# Minibinder replacements against a Bartonella phage related protein

Target, phage related protein from Bartonella: MPSKIPWTRLDASEWMNEVSYLSPTEKCIYVMLWFQMLYTGEPLVSDLKALALYVGYPVKTFIKALDLLLLKNKMIILEDGRLWNLDVESELNESKEKSEAASKAANSRWHKKVKMTLII

Starting binder: DEIYVDEKAYELAQKFAKSMRKINRIIDDADSKKSKEKSPKEIEKIIEEFEDEVGSEKDPNIFYEMFLDDFQDRKDDFIEEAEEAEEDD

Here is the predicted structure of the unmutated complex.
Amino acid sequence: MPSKIPWTRLDASEWMNEVSYLSPTEKCIYVMLWFQMLYTGEPLVSDLKALALYVGYPVKTFIKALDLLLLKNKMIILEDGRLWNLDVESELNESKEKSEAASKAANSRWHKKVKMTLII
Amino acid sequence: DEIYVDEKAYELAQKFAKSMRKINRIIDDADSKKSKEKSPKEIEKIIEEFEDEVGSEKDPNIFYEMFLDDFQDRKDDFIEEAEEAEEDD
């Protein structure tokens, strides 16, 4: 049954250190987005109102947190406008089709090319 | 030190999101009702119910601690707002 979800493990101290600069609210939003991406194995549809409702926060709060996550490369925007996370991609191993595109975007002039696909 | 991400973690996150939606609604309603006493007890009760549903699990989960930390931060903000409203200047 849970063959769609890769069970994975984290070093708690290392992970908390990686997100230590986020406020409590921003951490919670990031974790929920991470869980959703990891659980489905697919990027998030960029319906920001729907995502905010899903994670349980007002839309303005969600957008502010997401903007910081994008700035810090905790989240990226794919060419089709969906939201993604490179650490999740690494954990999945089976999400192969988008890994090369995302890595290439991260390696090249990432700031401009990724943004060029989206308004956000 | 190692923790795992599994169905329990996802269920915890879903319960947290549901509880947070309730808290945000209480905060929004307090402004529109013009109540002198906001309901920090209702927020505290929501947090306690979350703790009861999850705290019976013995898994020491950093995600649980993160969610609880955000609850406490919001509770403190809500209490501060209620106290300022009563002090009315």

All structures and binding effects described here were computed, not measured.

## Mutant 1

The binder received F to M at position 63 and D to L at position 69. F63 had packed against target W15, V31 and F35, while D69 had no steady contact. The pair was predicted to impair binding severely, and no reliable complex emerged. Losing a ring among those hydrophobic residues was a plausible cause, though neither replacement was tested alone.

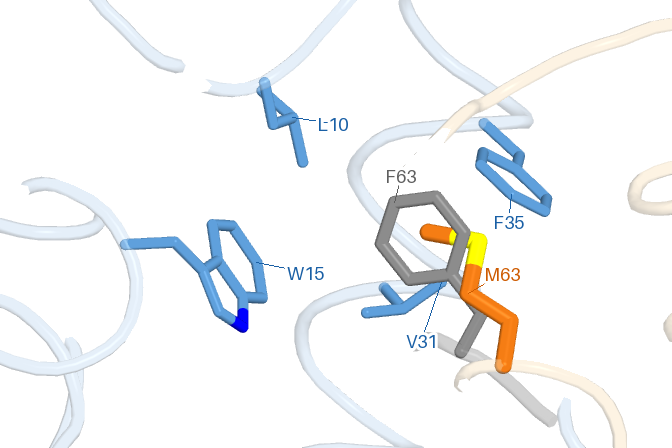
F to M at position 63 (old side chain gray, new orange), with target L10, W15, V31 and F35 in blue. These views use one predicted model apiece and draw its polar contacts as dashes; the discussion ignores those that don't recur across predictions.

## Mutant 2

Four replacements came together: I to V at position 3, F to I at 16, R to N at 21 and D to N at 70. On the target, I3 had touched L10 and A12, and F16 had touched C28, M32 and Y57. R21 had hydrogen-bonded to the L53 and Y54 backbone, and D70 to T25 and Y57.

Predicted binding fell sharply, leaving the binder's placement uncertain. Reduced packing or altered hydrogen bonding could each have contributed.

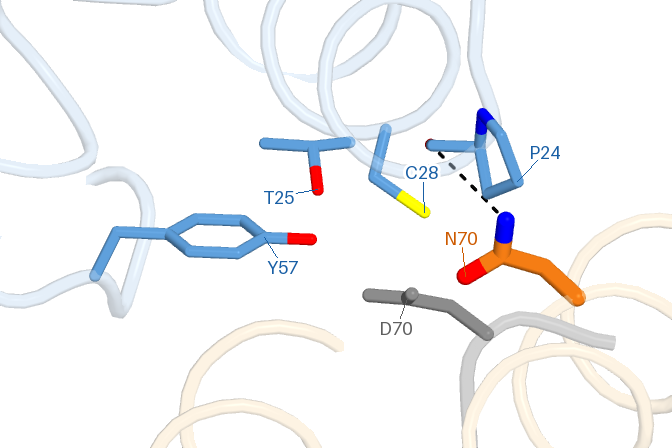
D to N at position 70, with target P24, T25, C28 and Y57.

## Mutant 3

V to D at position 5 changed a strand residue that had made a backbone hydrogen bond with target T8 and packed against T8, L10 and F35. This was predicted to impair binding greatly, with no dependable bound structure. A carboxylate was probably costly to bury there, and aspartate also favors strands less than valine does.

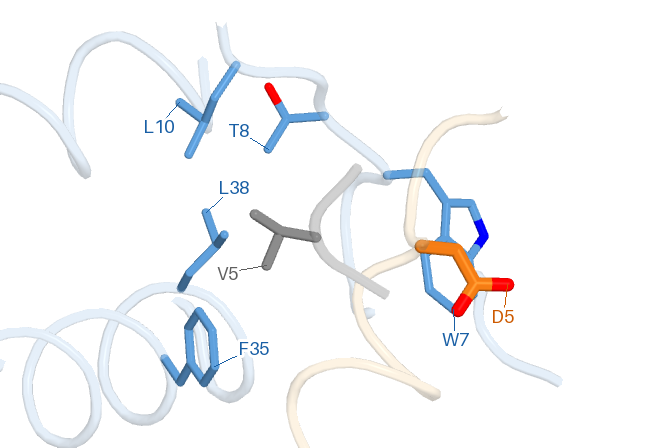
V to D at position 5, overlaid on the lead's pose, with target W7, T8, L10, F35 and L38.

## Mutant 4

D to E at position 6 lengthened a loop residue that had only grazed target W7. The model predicted a severe loss of binding and could not place the binder reliably. The contacts did not explain this, although aspartate may have helped cap the binder's first helix.

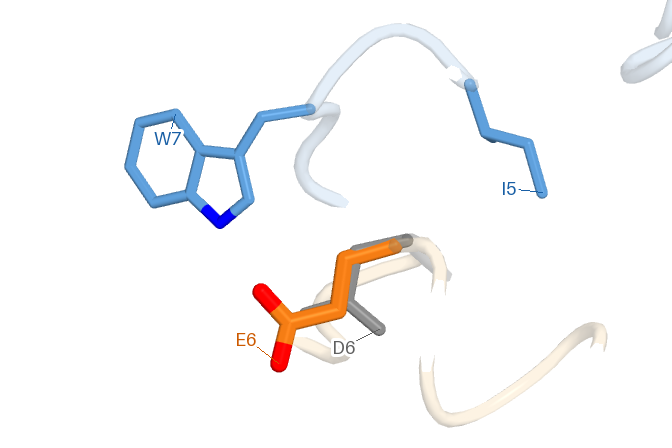
D to E at position 6, with target I5 and W7.

## Mutant 5

M to V at position 66, in the binder's third helix, shortened a side chain that had rested on target W15, K27 and V31. The replacement was predicted to improve binding, and this mutant became the current lead. V66 kept W15 and K27 and exchanged V31 for C28. A compact hydrophobic group may have fitted these target helices better than flexible methionine.

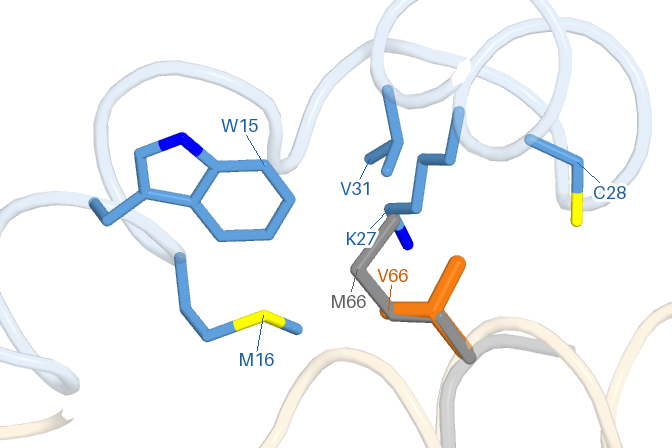
M to V at position 66, with target W15, M16, K27, C28 and V31.

## Mutant 6

This mutant combined Y to D at position 4, V to H at 5, A to V at 17 and R to G at 21. On the target, Y4 had touched W7 and R9, V5 a patch including L10, W34 and F35, A17 both M32 and V55, and R21 the L53 and Y54 backbone.

The set was predicted to impair binding heavily and gave no credible complex. Polarity at position 5 was again a suspect, but its effect could not be separated.

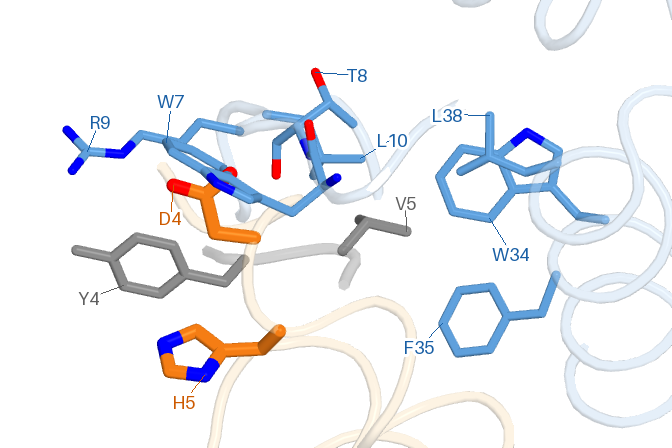
Y to D at position 4 and V to H at 5, overlaid on the lead's pose, with target W7, R9, L10 and F35.

## Mutant 7

The replacements were E to Y at position 2, Y to L at 10, A to G at 13 and D to E at 73. E2 had formed a salt bridge with target R9. Y10 had packed on target F35 and Y39 and hydrogen-bonded to Q36. A13 had touched target M32 and F35, and D73 had brushed P24.

Together they were predicted to improve binding, and all four entered the current lead. Y2 lay along target R9, L10 and D11, binder L10 met target W7 and Y39, and E73 packed on target P24, while G13 made little contact. Binder V5 gained a backbone hydrogen bond with target W7, whereas binder Q14 and R21 lost theirs to target Y54. Better strand pairing may have outweighed the losses, but no single replacement could be credited.

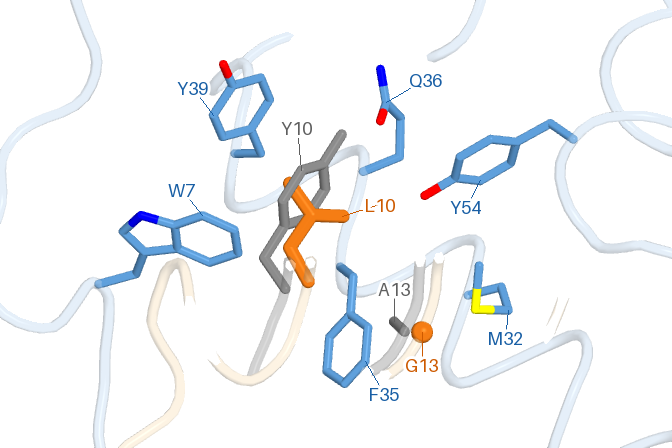
Y to L at position 10 and A to G at 13, with target W7, M32, F35, Q36 and Y39.

## Mutant 8

D to N at position 1 accompanied A to S at position 9. D1 had shared a backbone hydrogen bond with target A12, and A9 had touched target F35. Predicted binding improved, making this the current lead. Both contacts persisted, so they did not explain the gain. Removing a negative charge that had started out near target D11 may have helped, though that replacement was not isolated.

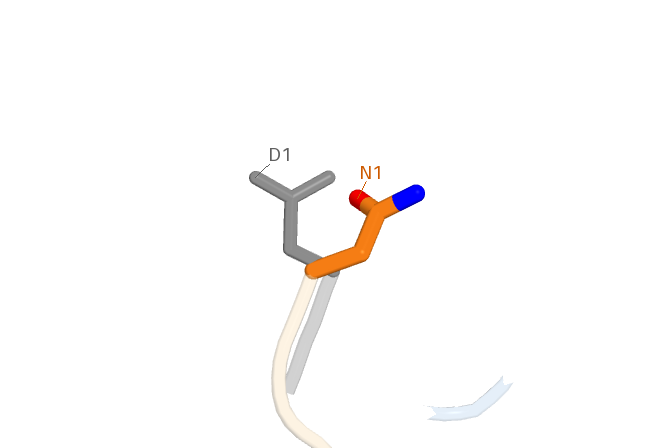
D to N at position 1, with no target residue close enough to draw.

## Mutant 9

K to S at position 18 altered a first-helix residue with no steady target contact. Binding was predicted to stay about the same, and the current lead was kept. S18 also stayed clear of the target, and the loss of binder E73's contact with target P24 appeared to matter little.

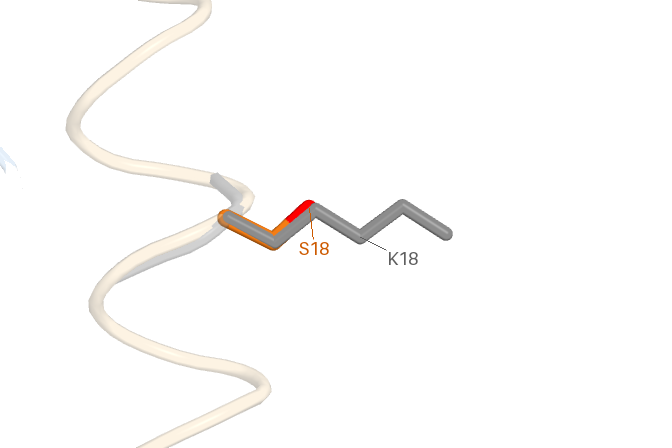
K to S at position 18, with no target residue close enough to draw.

## Mutant 10

The binder received Y to A at position 2, M to Q at 20, I to V at 62 and F to V at 63. On the target, Y2 had covered R9 through D11, M20 had touched Y57, I62 had met A12, W15 and M16, and F63 had met W15, V31, W34 and F35.

A large impairment of binding was predicted, without a trustworthy complex. The combination probably stripped away too much nonpolar surface.

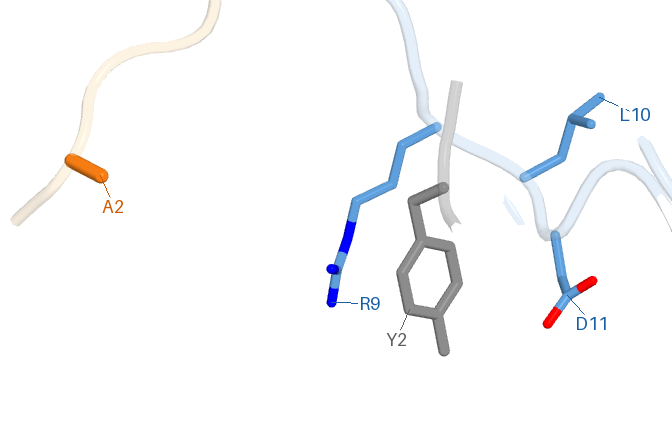
Y to A at position 2, overlaid on the lead's pose, with target R9, L10 and D11.

## Mutant 11

D to N at position 88 neutralized a residue in the binder's tail that had no lasting target contact. Predicted binding was essentially unchanged, so the current lead stood. N88 likewise remained outside the interface.

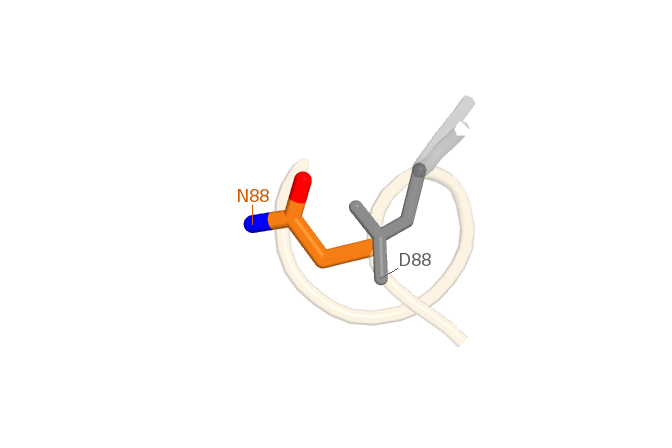
D to N at position 88, with no target residue close enough to draw.

## Mutant 12

E to P at position 7 changed the start of the binder's first helix, where glutamate had barely reached target W7. It was predicted to impair binding and was dropped. P7 did pack on W7, so the contacts did not explain the decline. Proline may have constrained the junction between strand and helix unfavorably.

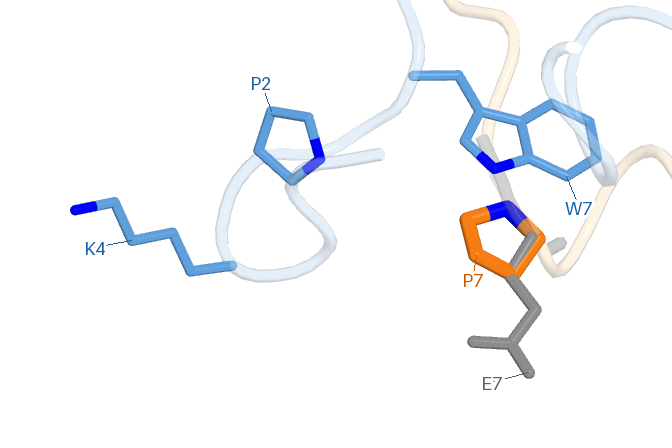
E to P at position 7, with target P2, K4 and W7.

## Mutant 13

I to V at position 62 trimmed a side chain that had packed against target A12, W15 and M16. Little change in binding was predicted, and the current lead remained. V62 kept only W15, and binder E73 lost target P24. A smaller hydrophobic residue apparently sufficed, suggesting that this replacement alone had not caused mutant 10's decline.

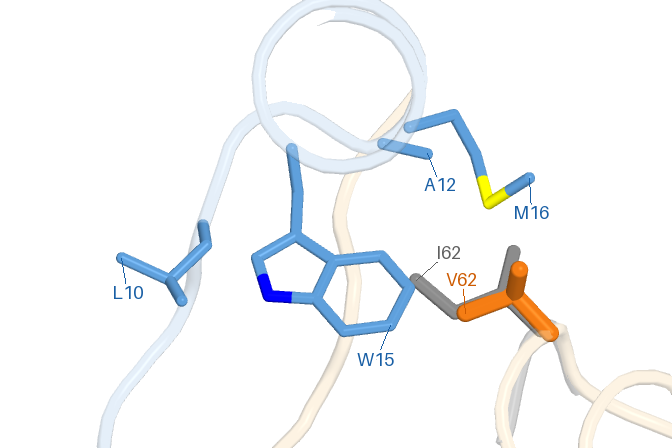
I to V at position 62, with target L10, A12, W15 and M16.

## Mutant 14

This mutant carried V to A at position 5, D to T at 6, R to V at 21 and D to Q at 70. On the target, V5 had paired with W7 and T8 and packed on L10, W34 and F35, while D6 had skimmed W7. R21 had hydrogen-bonded to the L53 backbone, and D70 to T25 and Y57.

The combination was predicted to impair binding drastically and yielded no reliable arrangement. Positions 5 and 6 had each proved sensitive alone, but any of the four could have contributed.

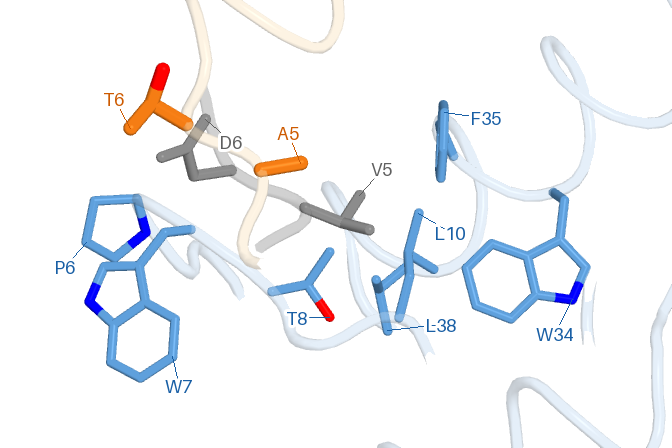
V to A at position 5 and D to T at 6, with target W7, T8, L10, W34 and F35.

## Mutant 15

E to I at position 7 replaced the glutamate that had lightly touched target W7. Binding was predicted to hold roughly steady, and the current lead was retained. I7 packed on target W7 and Y39 without evident benefit. This suggested that mutant 12 had suffered from proline itself rather than from the lost charge.

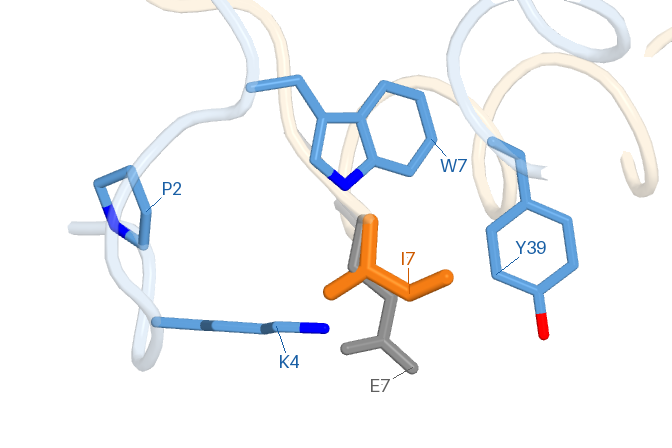
E to I at position 7, with target P2, K4, W7 and Y39.

## Mutant 16

The replacements were N to L at position 1, A to L at 17, R to L at 21 and I to S at 62. N1 and R21 had hydrogen-bonded to the target backbone at A12 and L53, respectively. A17 had touched target V55, and I62 target A12, W15 and M16.

Predicted binding dropped steeply, with no convincing complex. Crowding at position 17, a lost hydrogen bond at 21 and polarity at 62 were all possible causes.

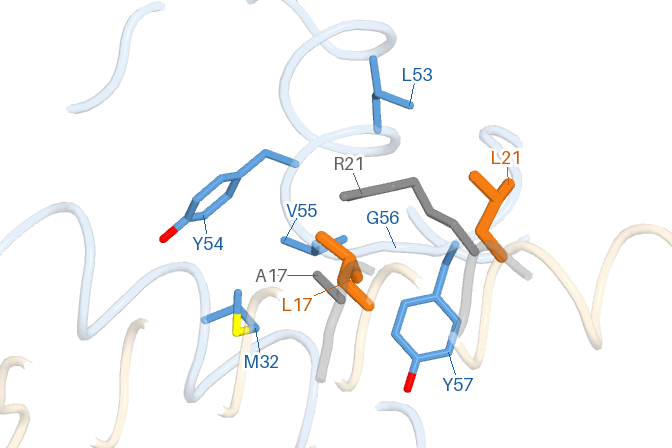
A to L at position 17 and R to L at 21, overlaid on the lead's pose, with target M32, L53, V55 and G56.

## Mutant 17

Y to M at position 2 came with L to K at 10, R to L at 21 and D to T at 69. Y2 had covered target R9 through D11, and binder L10 had met target W7 and Y39. R21 had hydrogen-bonded to the target's L53 backbone, and D69 had grazed target P24.

This was predicted to impair binding greatly, although a complex was still modelled. M2 kept the same partners, and T69 packed on target P24. K10 hydrogen-bonded to target Q36 but lost W7, while L21 touched target L53 and G56 without a hydrogen bond. Binder F16 lost target M32, and binder F67 gained target F35. The charge at position 10 or the missing donor at 21 may have been responsible.

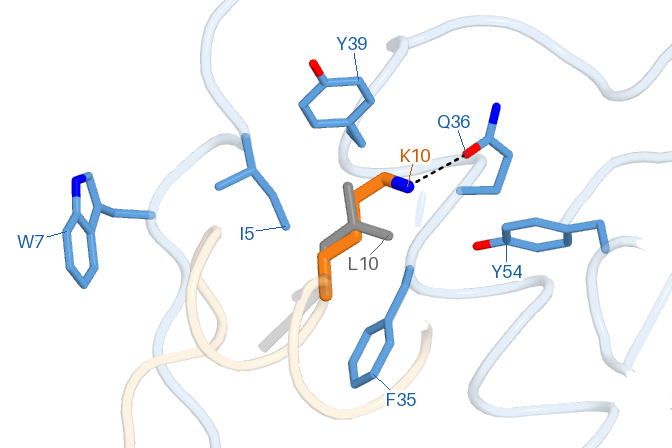
L to K at position 10, with target W7, F35, Q36 and Y39.

## Mutant 18

F to S at position 63 was paired with D to I at position 69. F63 had packed against target W15, V31, W34 and F35, whereas D69 had scarcely touched target P24. A severe impairment of binding was predicted, and the binder could not be placed dependably. Serine probably left the hydrophobic site unfilled, although position 69 could also have mattered.

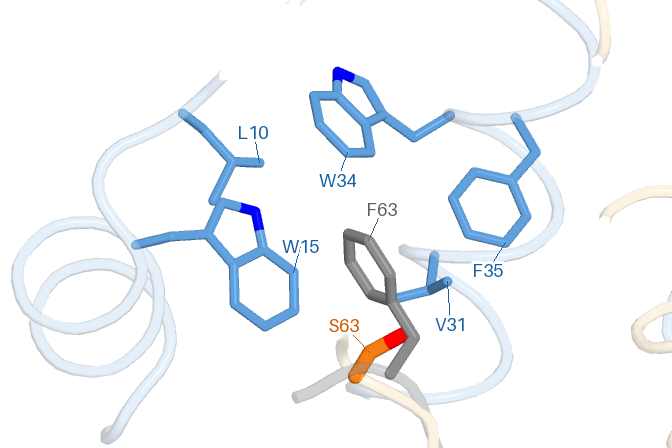
F to S at position 63, overlaid on the lead's pose, with target L10, W15, V31, W34 and F35.

## What the predictions favor

The best design was mutant 8, which also carried the replacements from mutants 5 and 7. It was predicted to bind far better than the starting binder, with a confidently modelled interface.

Final binder: NYIYVDEKSLELGQKFAKSMRKINRIIDDADSKKSKEKSPKEIEKIIEEFEDEVGSEKDPNIFYEVFLDDFQERKDDFIEEAEEAEEDD

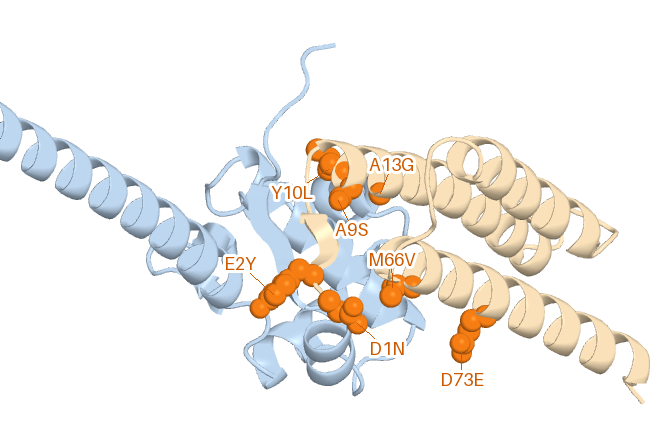
The final complex, target pale blue and binder pale orange, with side chains that differ from the start as orange spheres.

The predictions favored a binder strand at positions 1 to 5, paired with the target backbone between W7 and A12. Hydrophobic V5 faced target L10, W34 and F35, and D6 followed it. Binder N1, Y2, S9, L10, G13 and E73 were favored only in groups.

The binder's helices supplied nonpolar packing: F16 and F67 against target C28 and M32, F63 against target W15, V31, W34 and F35, and compact V66 and either I62 or V62 against target W15. At the edges, binder R21 and N24 hydrogen-bonded to the target backbone at L53 and G56, and binder D70 to target T25 and Y57.

Single replacements argued against aspartate at position 5, glutamate at 6 and proline at 7. Every mutant that replaced R21, F63 or D70 had far weaker predicted binding, which favored keeping them, though none was changed alone.